# Substitutions in a minibinder against ElaA

The target is the ElaA protein, or possibly one domain of it: MPETATATQIAEATELVVKTFDQLRPAELYGILQLRSRAFVVEQECVFLDADGVDTLPETLHVFYPRPATAMSDTHGAEHGRDLSPWAYARLLPSDVPDGPAARPGARSISRVATHPDARGQGWGRRLLTDIVGAWSDSPLTLNAQSHLERLYGSFGFTPNGPRFDEDGLEHTPMERPAG

The starting design is a 94-residue minibinder: MKPEEYMEYLHLMLEVLGILADEQDDDLGNSPDVRLGVPLARRAMRAIKANPDNPEEAKKKLNELMDQLYEELKKRGSLSEKVEEVFKKYRELR

Predicted starting complex, target first:
């Protein structure tokens, strides 16, 4: 069984899912937290409370491409753990909840953008952002980009809206994309 | 070491990350070499913050992190001409 799927194969097999916290099934929530923990806490060594309670707000949106559960690839030969994480994920905060220096009234902030290891390098992050800016084309969006990715977010219409700042040991650029 | 000298090391790391992101057509930080470098940059900033009154220890840790990044990129074949130019600047700070 292939460990990796192309962005085209994944896109053809799944549609973007948009759910509030109360709409998530327990397996979906666990998989989202699995993916975020792997990407940010383990791989990026980001020391922060990733599950920050903002996940549970009624208007927080969990946006992801579902993936079938598989055995954990990193267990020591045991297949007792399961990988429930989605192919790709982002969190859109409520438009009235500020998120760092990028925050603007009426804009949802995008955060926690991550892709499954087997989907990396195949355009899934770009596909996810394309679908998000398309679905929220009539709404302003913000994000606090790691500064080395500023040009990439710029290709989706985001521009800086304030000075760079340090967060969790890495420089960030606050950015916004107007409605429209 | 003055604060701006510490930040120059971090800026060199960030410059390497930006070059790698461009060269590898990075998909929101998902290229393997950008993923390698991000935790090293976080450790560099933490080393600066942990040694406010000990510039020699901060410099030692920053040199170790820059050297680690170089060696890992070398193993992966990711030392393009542009990346090598940044490490040339680093070696002048060393």
């Amino acid at each position: 069984m292939p460990e990796t799927a192309t962005a085209t194969q994944i896109a053809e097999a799944t549609e973007l899912v948009v759910k509030t916290f109360d709409q998530l099934r327990p397996a979906e929530l666990y998989g989202i937290l699995q993916l975020r923990s792997r990407a940010f806490v383990v791989e990026q060594e980001c020391v922060f409370l990733d599950a920050d309670g903002v996940d549970t707000l009624p208007e927080t949106l969990h946006v992801f491409y579902p993936r079938p559960a598989t055995a954990m690839s990193d267990t020591h030969g045991a297949e007792h753990g399961r990988d429930l994480s989605p192919w790709a994920y982002a969190r859109l905060l409520p438009s009235d909840v500020p998120d760092g220096p990028a925050a603007r009234p009426g804009a949802r902030s995008i955060s926690r953008v991550a892709t499954h290891p087997d989907a990396r390098g195949q355009g899934w992050g770009r596909r996810l952002l394309t679908d998000i800016v398309g679905a929220w084309s009539d709404s302003p969006l913000t994000l606090n980009a790691q500064s080395h990715l500023e040009r990439l977010y710029g290709s989706f219409g985001f521009t800086p809206n304030g000075p760079r700042f340090d967060e969790d040991g890495l420089e960030h650029t606050p950015m916004e994309r107007p409605a429209g | 070491m003055k604060p701006e000298e510490y930040m120059e090391y971090l800026h060199l790391m960030l410059e390497v990350l930006g070059i790698l992101a461009d060269e590898q057509d990075d998909d929101l930080g998902n290229s393997p070499d950008v993923r390698l470098g991000v935790p090293l940059a976080r450790r560099a900033m933490r080393a600066i913050k942990a040694n406010p009154d000990n510039p020699e220890e901060a410099k030692k840790k920053l040199n170790e992190l820059m050297d680690q990044l170089y060696e890992e990129l070398k193993k992966r074949g990711s030392l393009s001409e542009k990346v090598e130019e940044v490490f040339k600047k680093y070696r002048e700070l060393r």

All structures here are computed, and each outcome comes from comparing predicted interfaces, with nothing measured.

The binder meets the target with two helices and the loop between them. On helix 1, Leu14 and Leu17 rest against the target's Glu171 and His148, respectively. In the loop, Asp27 hydrogen-bonds to the target backbone from Gly123 to Arg126, while Leu28 lies among the target's Gly125, Leu129, Leu152 and Tyr153. Helix 2 faces an acidic surface, where its Arg42 reaches the target's Gln44 and Asp168.

Each step changes the parent sequence, meaning the best design so far, and is judged against it.

## Step 1: R42W

R42W decreases predicted affinity. The binder's arginine hydrogen-bonds to the target backbone at Gln44 and Asp168. Tryptophan touches more of this surface and still bonds to the side chain of target Gln44, but gives up the backbone bonds. The extra packing apparently cannot replace them.

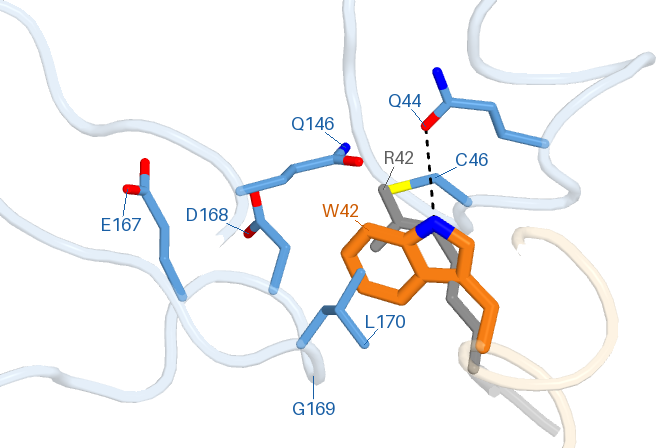
R42W, with the old side chain in gray, the new one in orange, and target residues including Gln44, Cys46 and Asp168 in blue. In every panel, a dashed line is a polar contact in that particular model; some don't hold up in repeat predictions, and the text doesn't count them.

## Step 2: G29L

With G29L, computed binding goes down. Gly29 in the binder's loop only grazes the target's Leu149, whereas leucine reaches target Val113. Binder Asp27 meanwhile loses its bond to the backbone of target Arg126, so a side chain here may disturb the loop's shape.

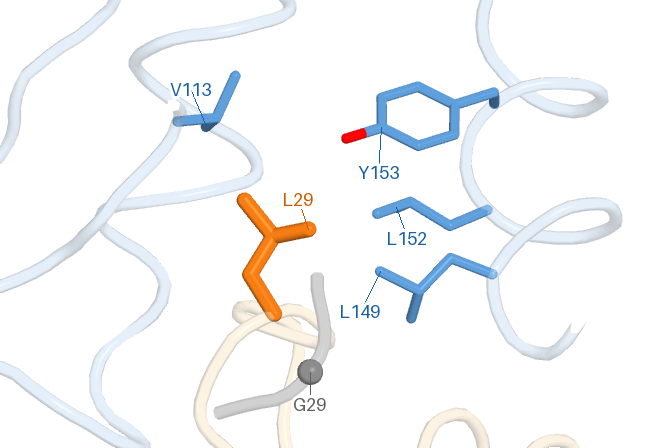
G29L near the target's Val113, Leu149 and Tyr153.

## Step 3: A21R

Predicted affinity decreases with A21R. Ala21, on binder helix 1, makes only faint contact with target His148. Arginine extends to the target's Leu152 but brings a positive charge close to its Arg151, and repulsion is a plausible cost.

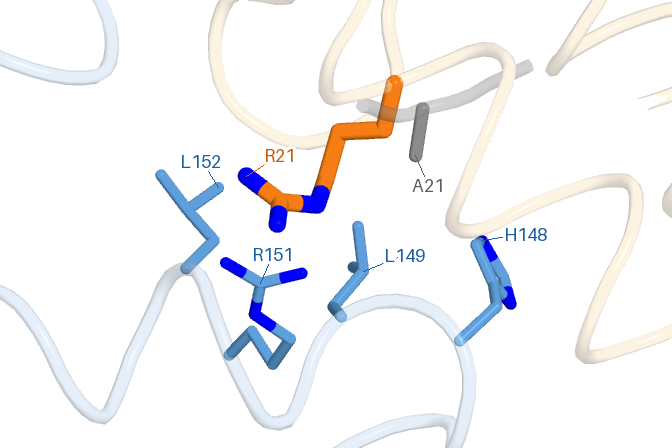
A21R beside the target's His148, Arg151 and Leu152.

## Step 4: G18A+R35I

G18A+R35I leaves computed binding about the same. The binder's Ala18 gains packing against target His148, and its Ile35 touches target Glu43 and Arg120 without the old arginine's like charge. Hydrogen bonds shift elsewhere, and the one from binder Asn30 to target Thr115 disappears. Gains and losses may cancel; neither substitution is kept.

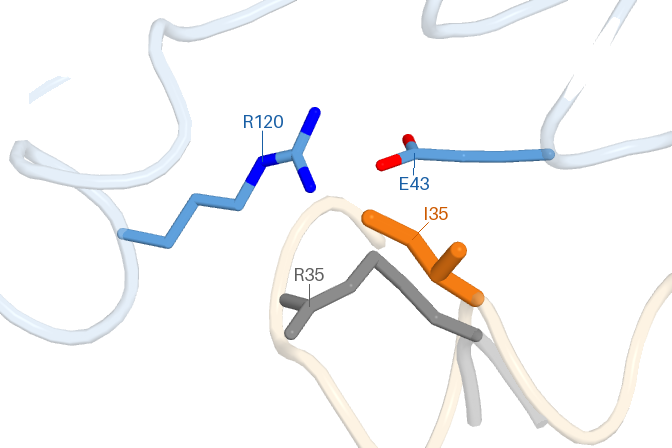
R35I with the target's Glu43 and Arg120.

## Step 5: N30L

N30L sends computed binding down. In the binder's loop, Asn30 hydrogen-bonds to target Thr115 and leans on target Arg120. Leucine sits against the target's Ala114 and Thr115, but its side chain cannot hydrogen-bond, which suggests that this spot prefers a polar group.

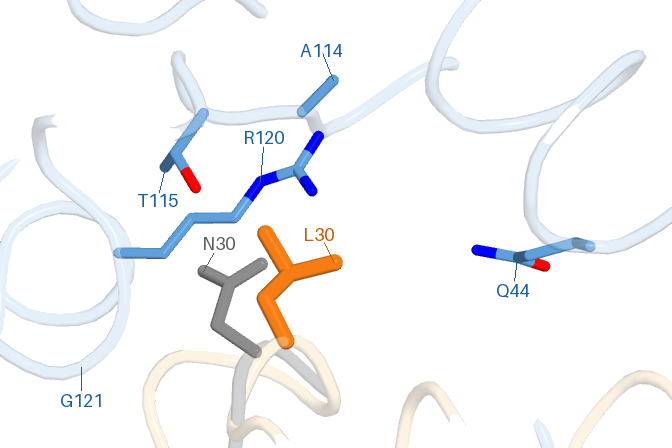
N30L near the target's Ala114, Thr115 and Arg120.

## Step 6: D25W+P39R

Together, D25W+P39R decrease predicted affinity. Tryptophan at binder position 25 trades a salt bridge with target Arg126 for packing against that residue and target Leu152. On binder helix 2, Arg39 keeps the proline's contact with target Glu45 and adds a backbone bond at target Glu43. The lost salt bridge could be responsible, but neither substitution is tested alone.

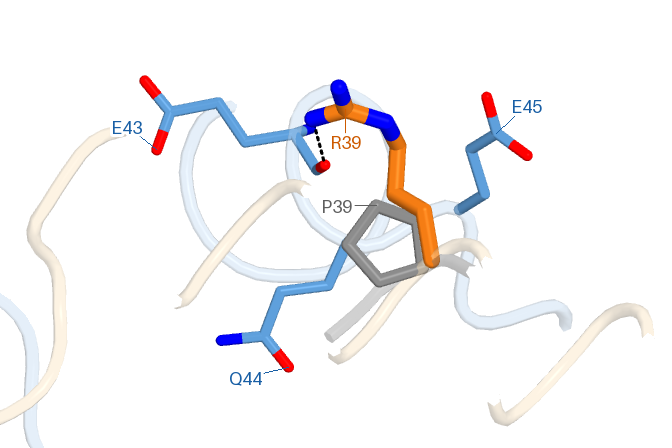
P39R alongside the target's Glu43, Gln44 and Glu45.

## Step 7: V38L

Computed binding goes down with V38L. Val38 on binder helix 2 rests against target Gln44, and leucine also reaches target His148. Elsewhere, binder Asp27 loses its backbone bond to target Arg126. The larger side chain may shift how the binder sits, though its own contacts show no clear fault.

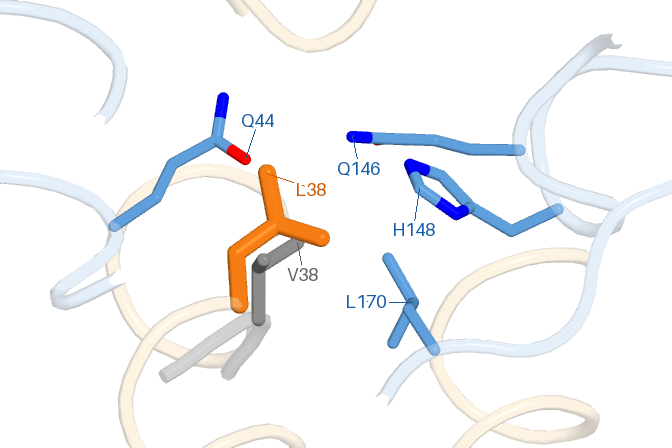
V38L among the target's Gln44, Gln146 and His148.

## Step 8: V38W

V38W decreases predicted affinity sharply. Tryptophan retains valine's contact with target Gln44, adds target His148 and hydrogen-bonds to target Gln146. Yet binder Leu14 leaves target Glu171, and binder Asp27 loses its bond to target Gly123. As with leucine, added bulk here seems to cost contacts farther away.

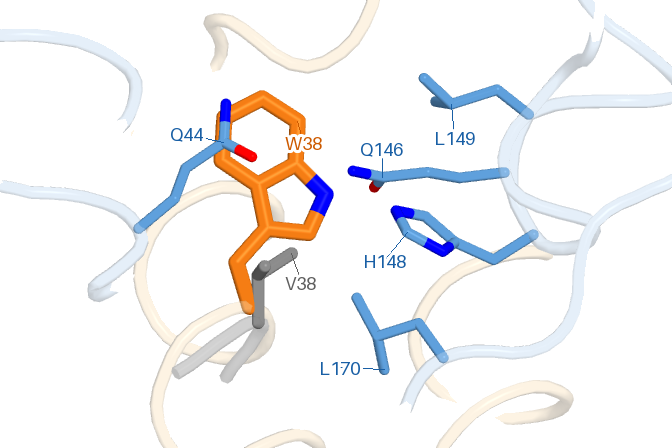
V38W with the target's Gln44, Gln146, His148 and Leu170.

## Step 9: D22Y

After D22Y, computed binding goes down. Asp22 on binder helix 1 lies just within reach of target Arg151, and tyrosine settles against that arginine. Removing a negative charge near a positive one may cost more than the packing returns. Binder Asp27 and Arg42 also lose some hydrogen bonding.

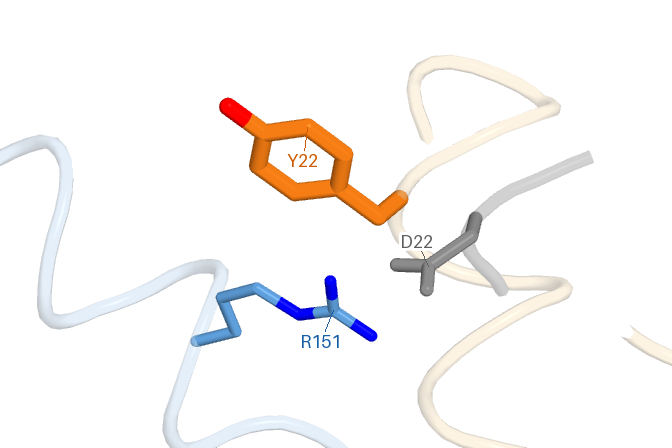
D22Y next to the target's Arg151.

## Step 10: N30Q

Predicted affinity holds roughly steady with N30Q, which is not carried forward. Glutamine exchanges asparagine's hydrogen bond to target Thr115 for one to target Arg120. Given the result with leucine, this position seems to need a hydrogen-bonding side chain more than a particular partner.

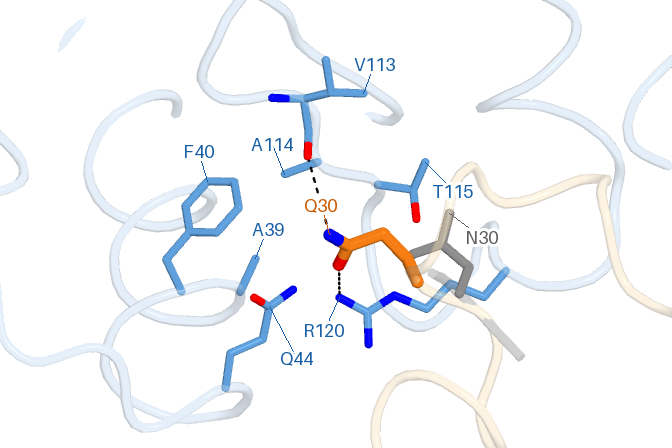
N30Q near the target's Ala114, Thr115 and Arg120.

## Step 11: D27L+R35D

D27L+R35D brings computed binding down. The binder's Leu27 turns to the target's Leu129, Leu152 and Tyr153, abandoning aspartate's backbone bonds. Its Asp35 replaces the like-charge pairing at target Arg120 with a salt bridge, but lies near the target's negative Glu43. Either substitution could account for the decline.

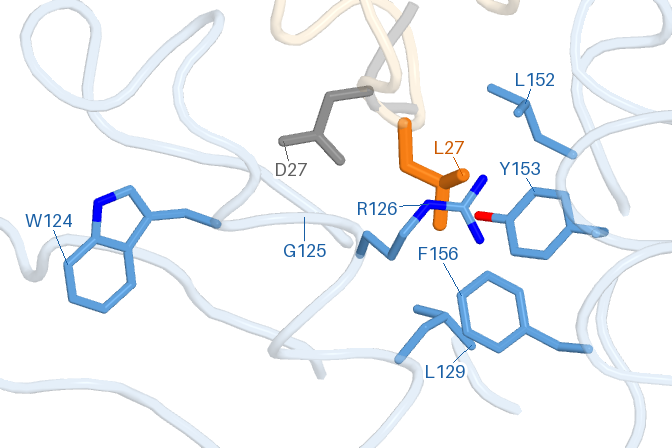
D27L among the target's Gly125, Leu129, Leu152 and Tyr153.

## Step 12: L28Y+G29F

The pair L28Y+G29F decreases predicted affinity. Binder Tyr28 occupies much of leucine's patch and hydrogen-bonds to target Arg126. Binder Phe29 covers the target's Val113, Leu149 and Tyr153, where glycine made almost no contact. Binder Asp27, however, loses its bonds to target Gly123 and Trp124, suggesting that the rings displace the loop.

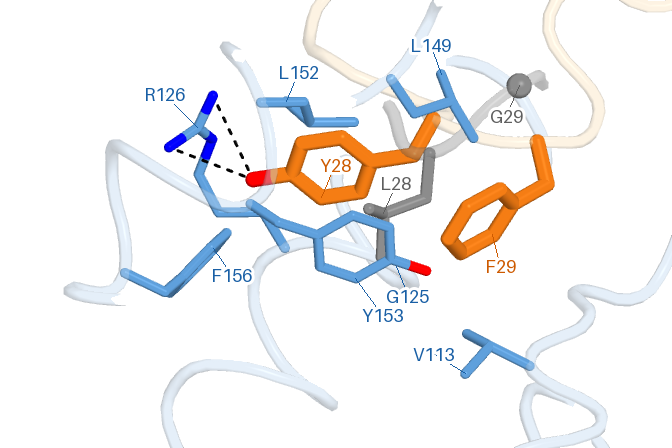
L28Y+G29F with the target's Val113, Arg126, Tyr153 and Phe156.

## Step 13: A21V+R46Y

With A21V+R46Y, computed binding goes up, and both substitutions enter the parent sequence. Where alanine hardly reached the target, binder Val21 meets target Leu149 and Leu152, a good chemical match without arginine's charge. Binder position 46 moves its hydrogen bond from the backbone of target Glu45 to that of target Asp168, and the tyrosine lies against target Gly169. The gain may come from either substitution or both.

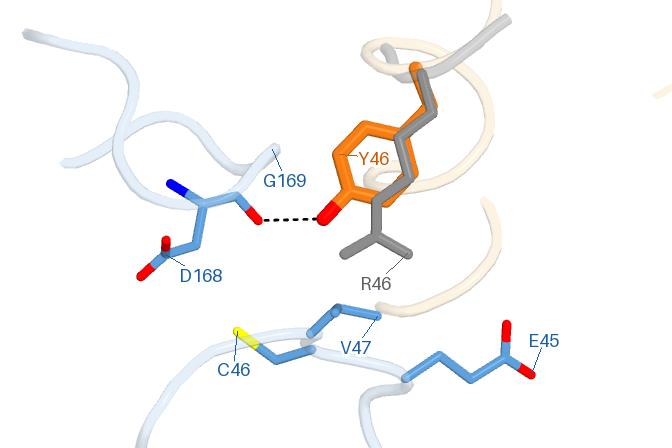
R46Y near the target's Glu45, Asp168 and Gly169.

## Step 14: D27H+V38T

Against the new parent sequence, D27H+V38T greatly decreases predicted affinity. Binder His27 touches target Gly125 but makes none of aspartate's backbone bonds, and binder Asp25 and Asp26 lose their hold on target Arg126. Binder Thr38, similar in size to valine, keeps target Gln44 and adds target Leu170. The loop looks the likelier cause, although the pair cannot establish that.

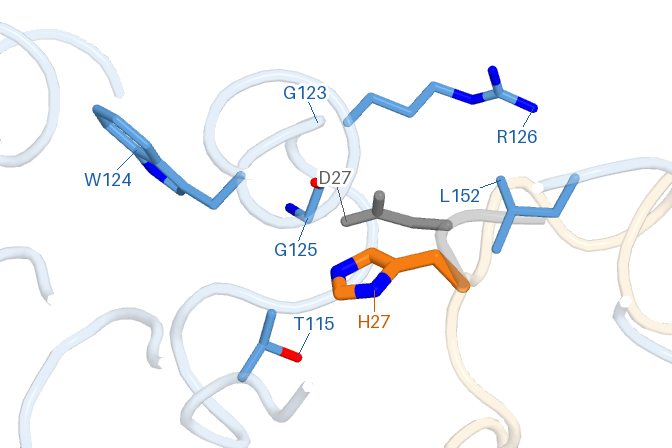
D27H beside the target's Gly123, Trp124, Gly125 and Arg126.

## Step 15: D27Q

Computed binding goes down steeply with D27Q alone. Glutamine merely rests against target Arg126. The aspartate's backbone bonds vanish, as does the bond from binder Asp26 to target Arg126. This stretch begins a target helix, where exposed backbone NH groups typically suit a short, negative side chain, which probably explains why a longer, neutral one fares so poorly.

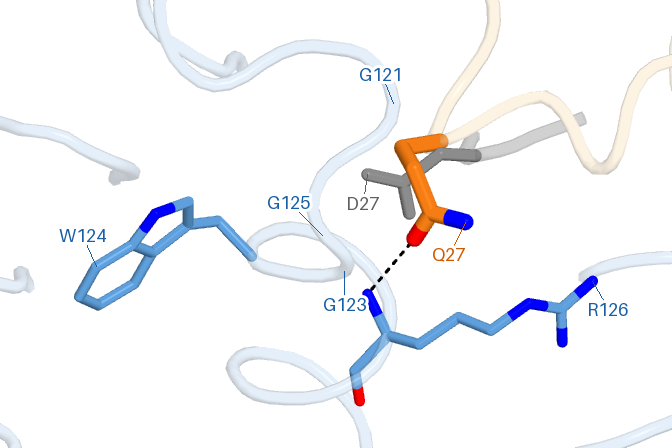
D27Q with the target's Gly123, Trp124, Gly125 and Arg126.

## Step 16: D27E+L28R

D27E+L28R produces a large decrease in predicted affinity. Binder Glu27 keeps the charge but bonds only to target Gly123 and Trp124. Binder Arg28 leaves leucine's hydrophobic patch for the target's Val113 and Leu149. Both the longer acid and the vacated patch may contribute.

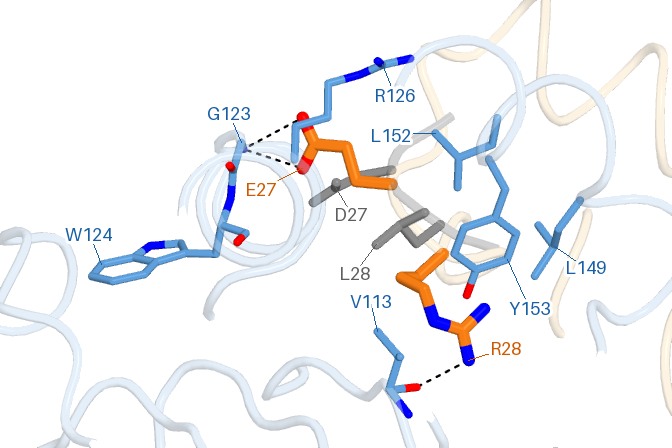
D27E+L28R among the target's Val113, Gly123, Trp124 and Leu149.

## Step 17: R42K

R42K takes computed binding down. Lysine keeps the bond to the backbone of target Gln44 and forms a salt bridge with target Asp168, but loses arginine's bond to that residue's backbone and its contact with target Cys46. Neither lysine nor tryptophan links the two backbone segments, a job that appears to suit arginine's branched tip.

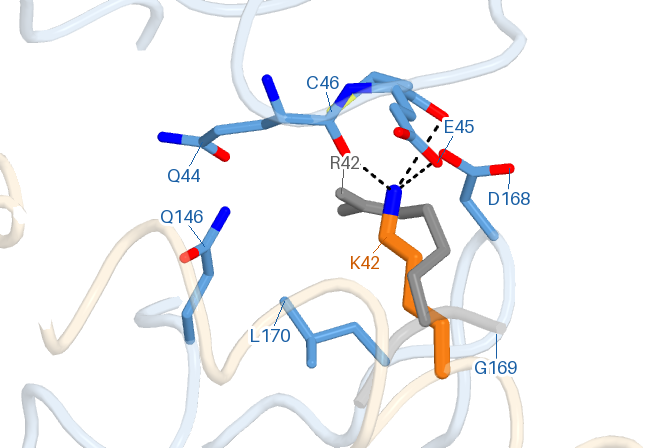
R42K with the target's Gln44, Cys46, Asp168 and Leu170.

## Step 18: M45G

Predicted affinity increases with M45G, which joins the parent sequence. Met45 on binder helix 2 lies against target Asp166 and Gly169, while glycine only brushes the latter. Binder Tyr46 now touches target Val47 and bonds to its backbone, and binder Val38 reaches target His148. Although glycine usually destabilizes helices, removing the side chain may let this one settle closer.

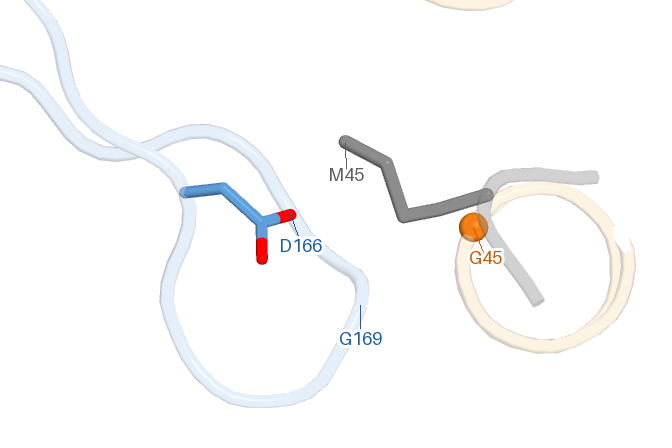
M45G opposite the target's Asp166 and Gly169.

## The resulting design: A21V+M45G+R46Y

The best design overall has a far higher predicted affinity than the start, and its interface is modelled with confidence.

Its sequence is: MKPEEYMEYLHLMLEVLGILVDEQDDDLGNSPDVRLGVPLARRAGYAIKANPDNPEEAKKKLNELMDQLYEELKKRGSLSEKVEEVFKKYRELR

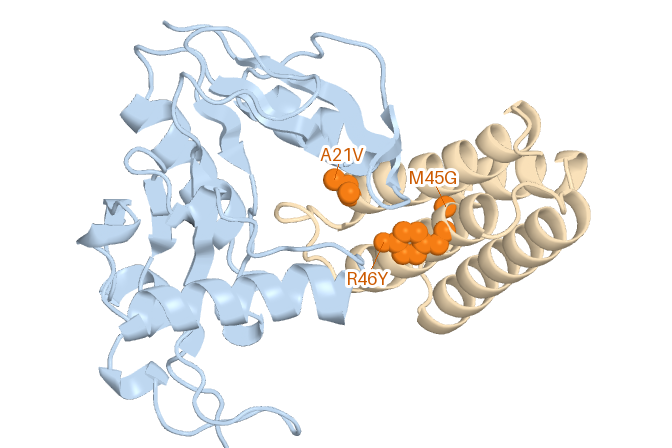
The whole complex, with the target in pale blue, the binder in pale orange and the side chains changed by A21V+M45G+R46Y as orange spheres.

## What ElaA wants from a binder

The predictions favor a binder loop with Asp27 against the target backbone at the start of the Trp124 helix, and Leu28 in the hydrophobic patch formed by target Leu129, Leu152 and Tyr153. They also favor glycine at binder position 29 and an amide, asparagine or glutamine, at 30.

On binder helix 2, they favor Arg42 linking the backbones of target Gln44 and Asp168, a compact valine at 38, and glycine over methionine at 45. Binder Tyr46 and the small, hydrophobic Val21 on helix 1 are supported as a pair. Acids at binder positions 22 and 25 complement the target's Arg151 and Arg126, though the evidence for 25 is less direct.

The predictions argue against replacing binder Asp27 or Arg42, adding bulk at binder positions 29 or 38, or placing a positive charge beside target Arg151. Here, extra packing seldom raises computed binding when it comes at the expense of the loop's hydrogen bonds to the target backbone.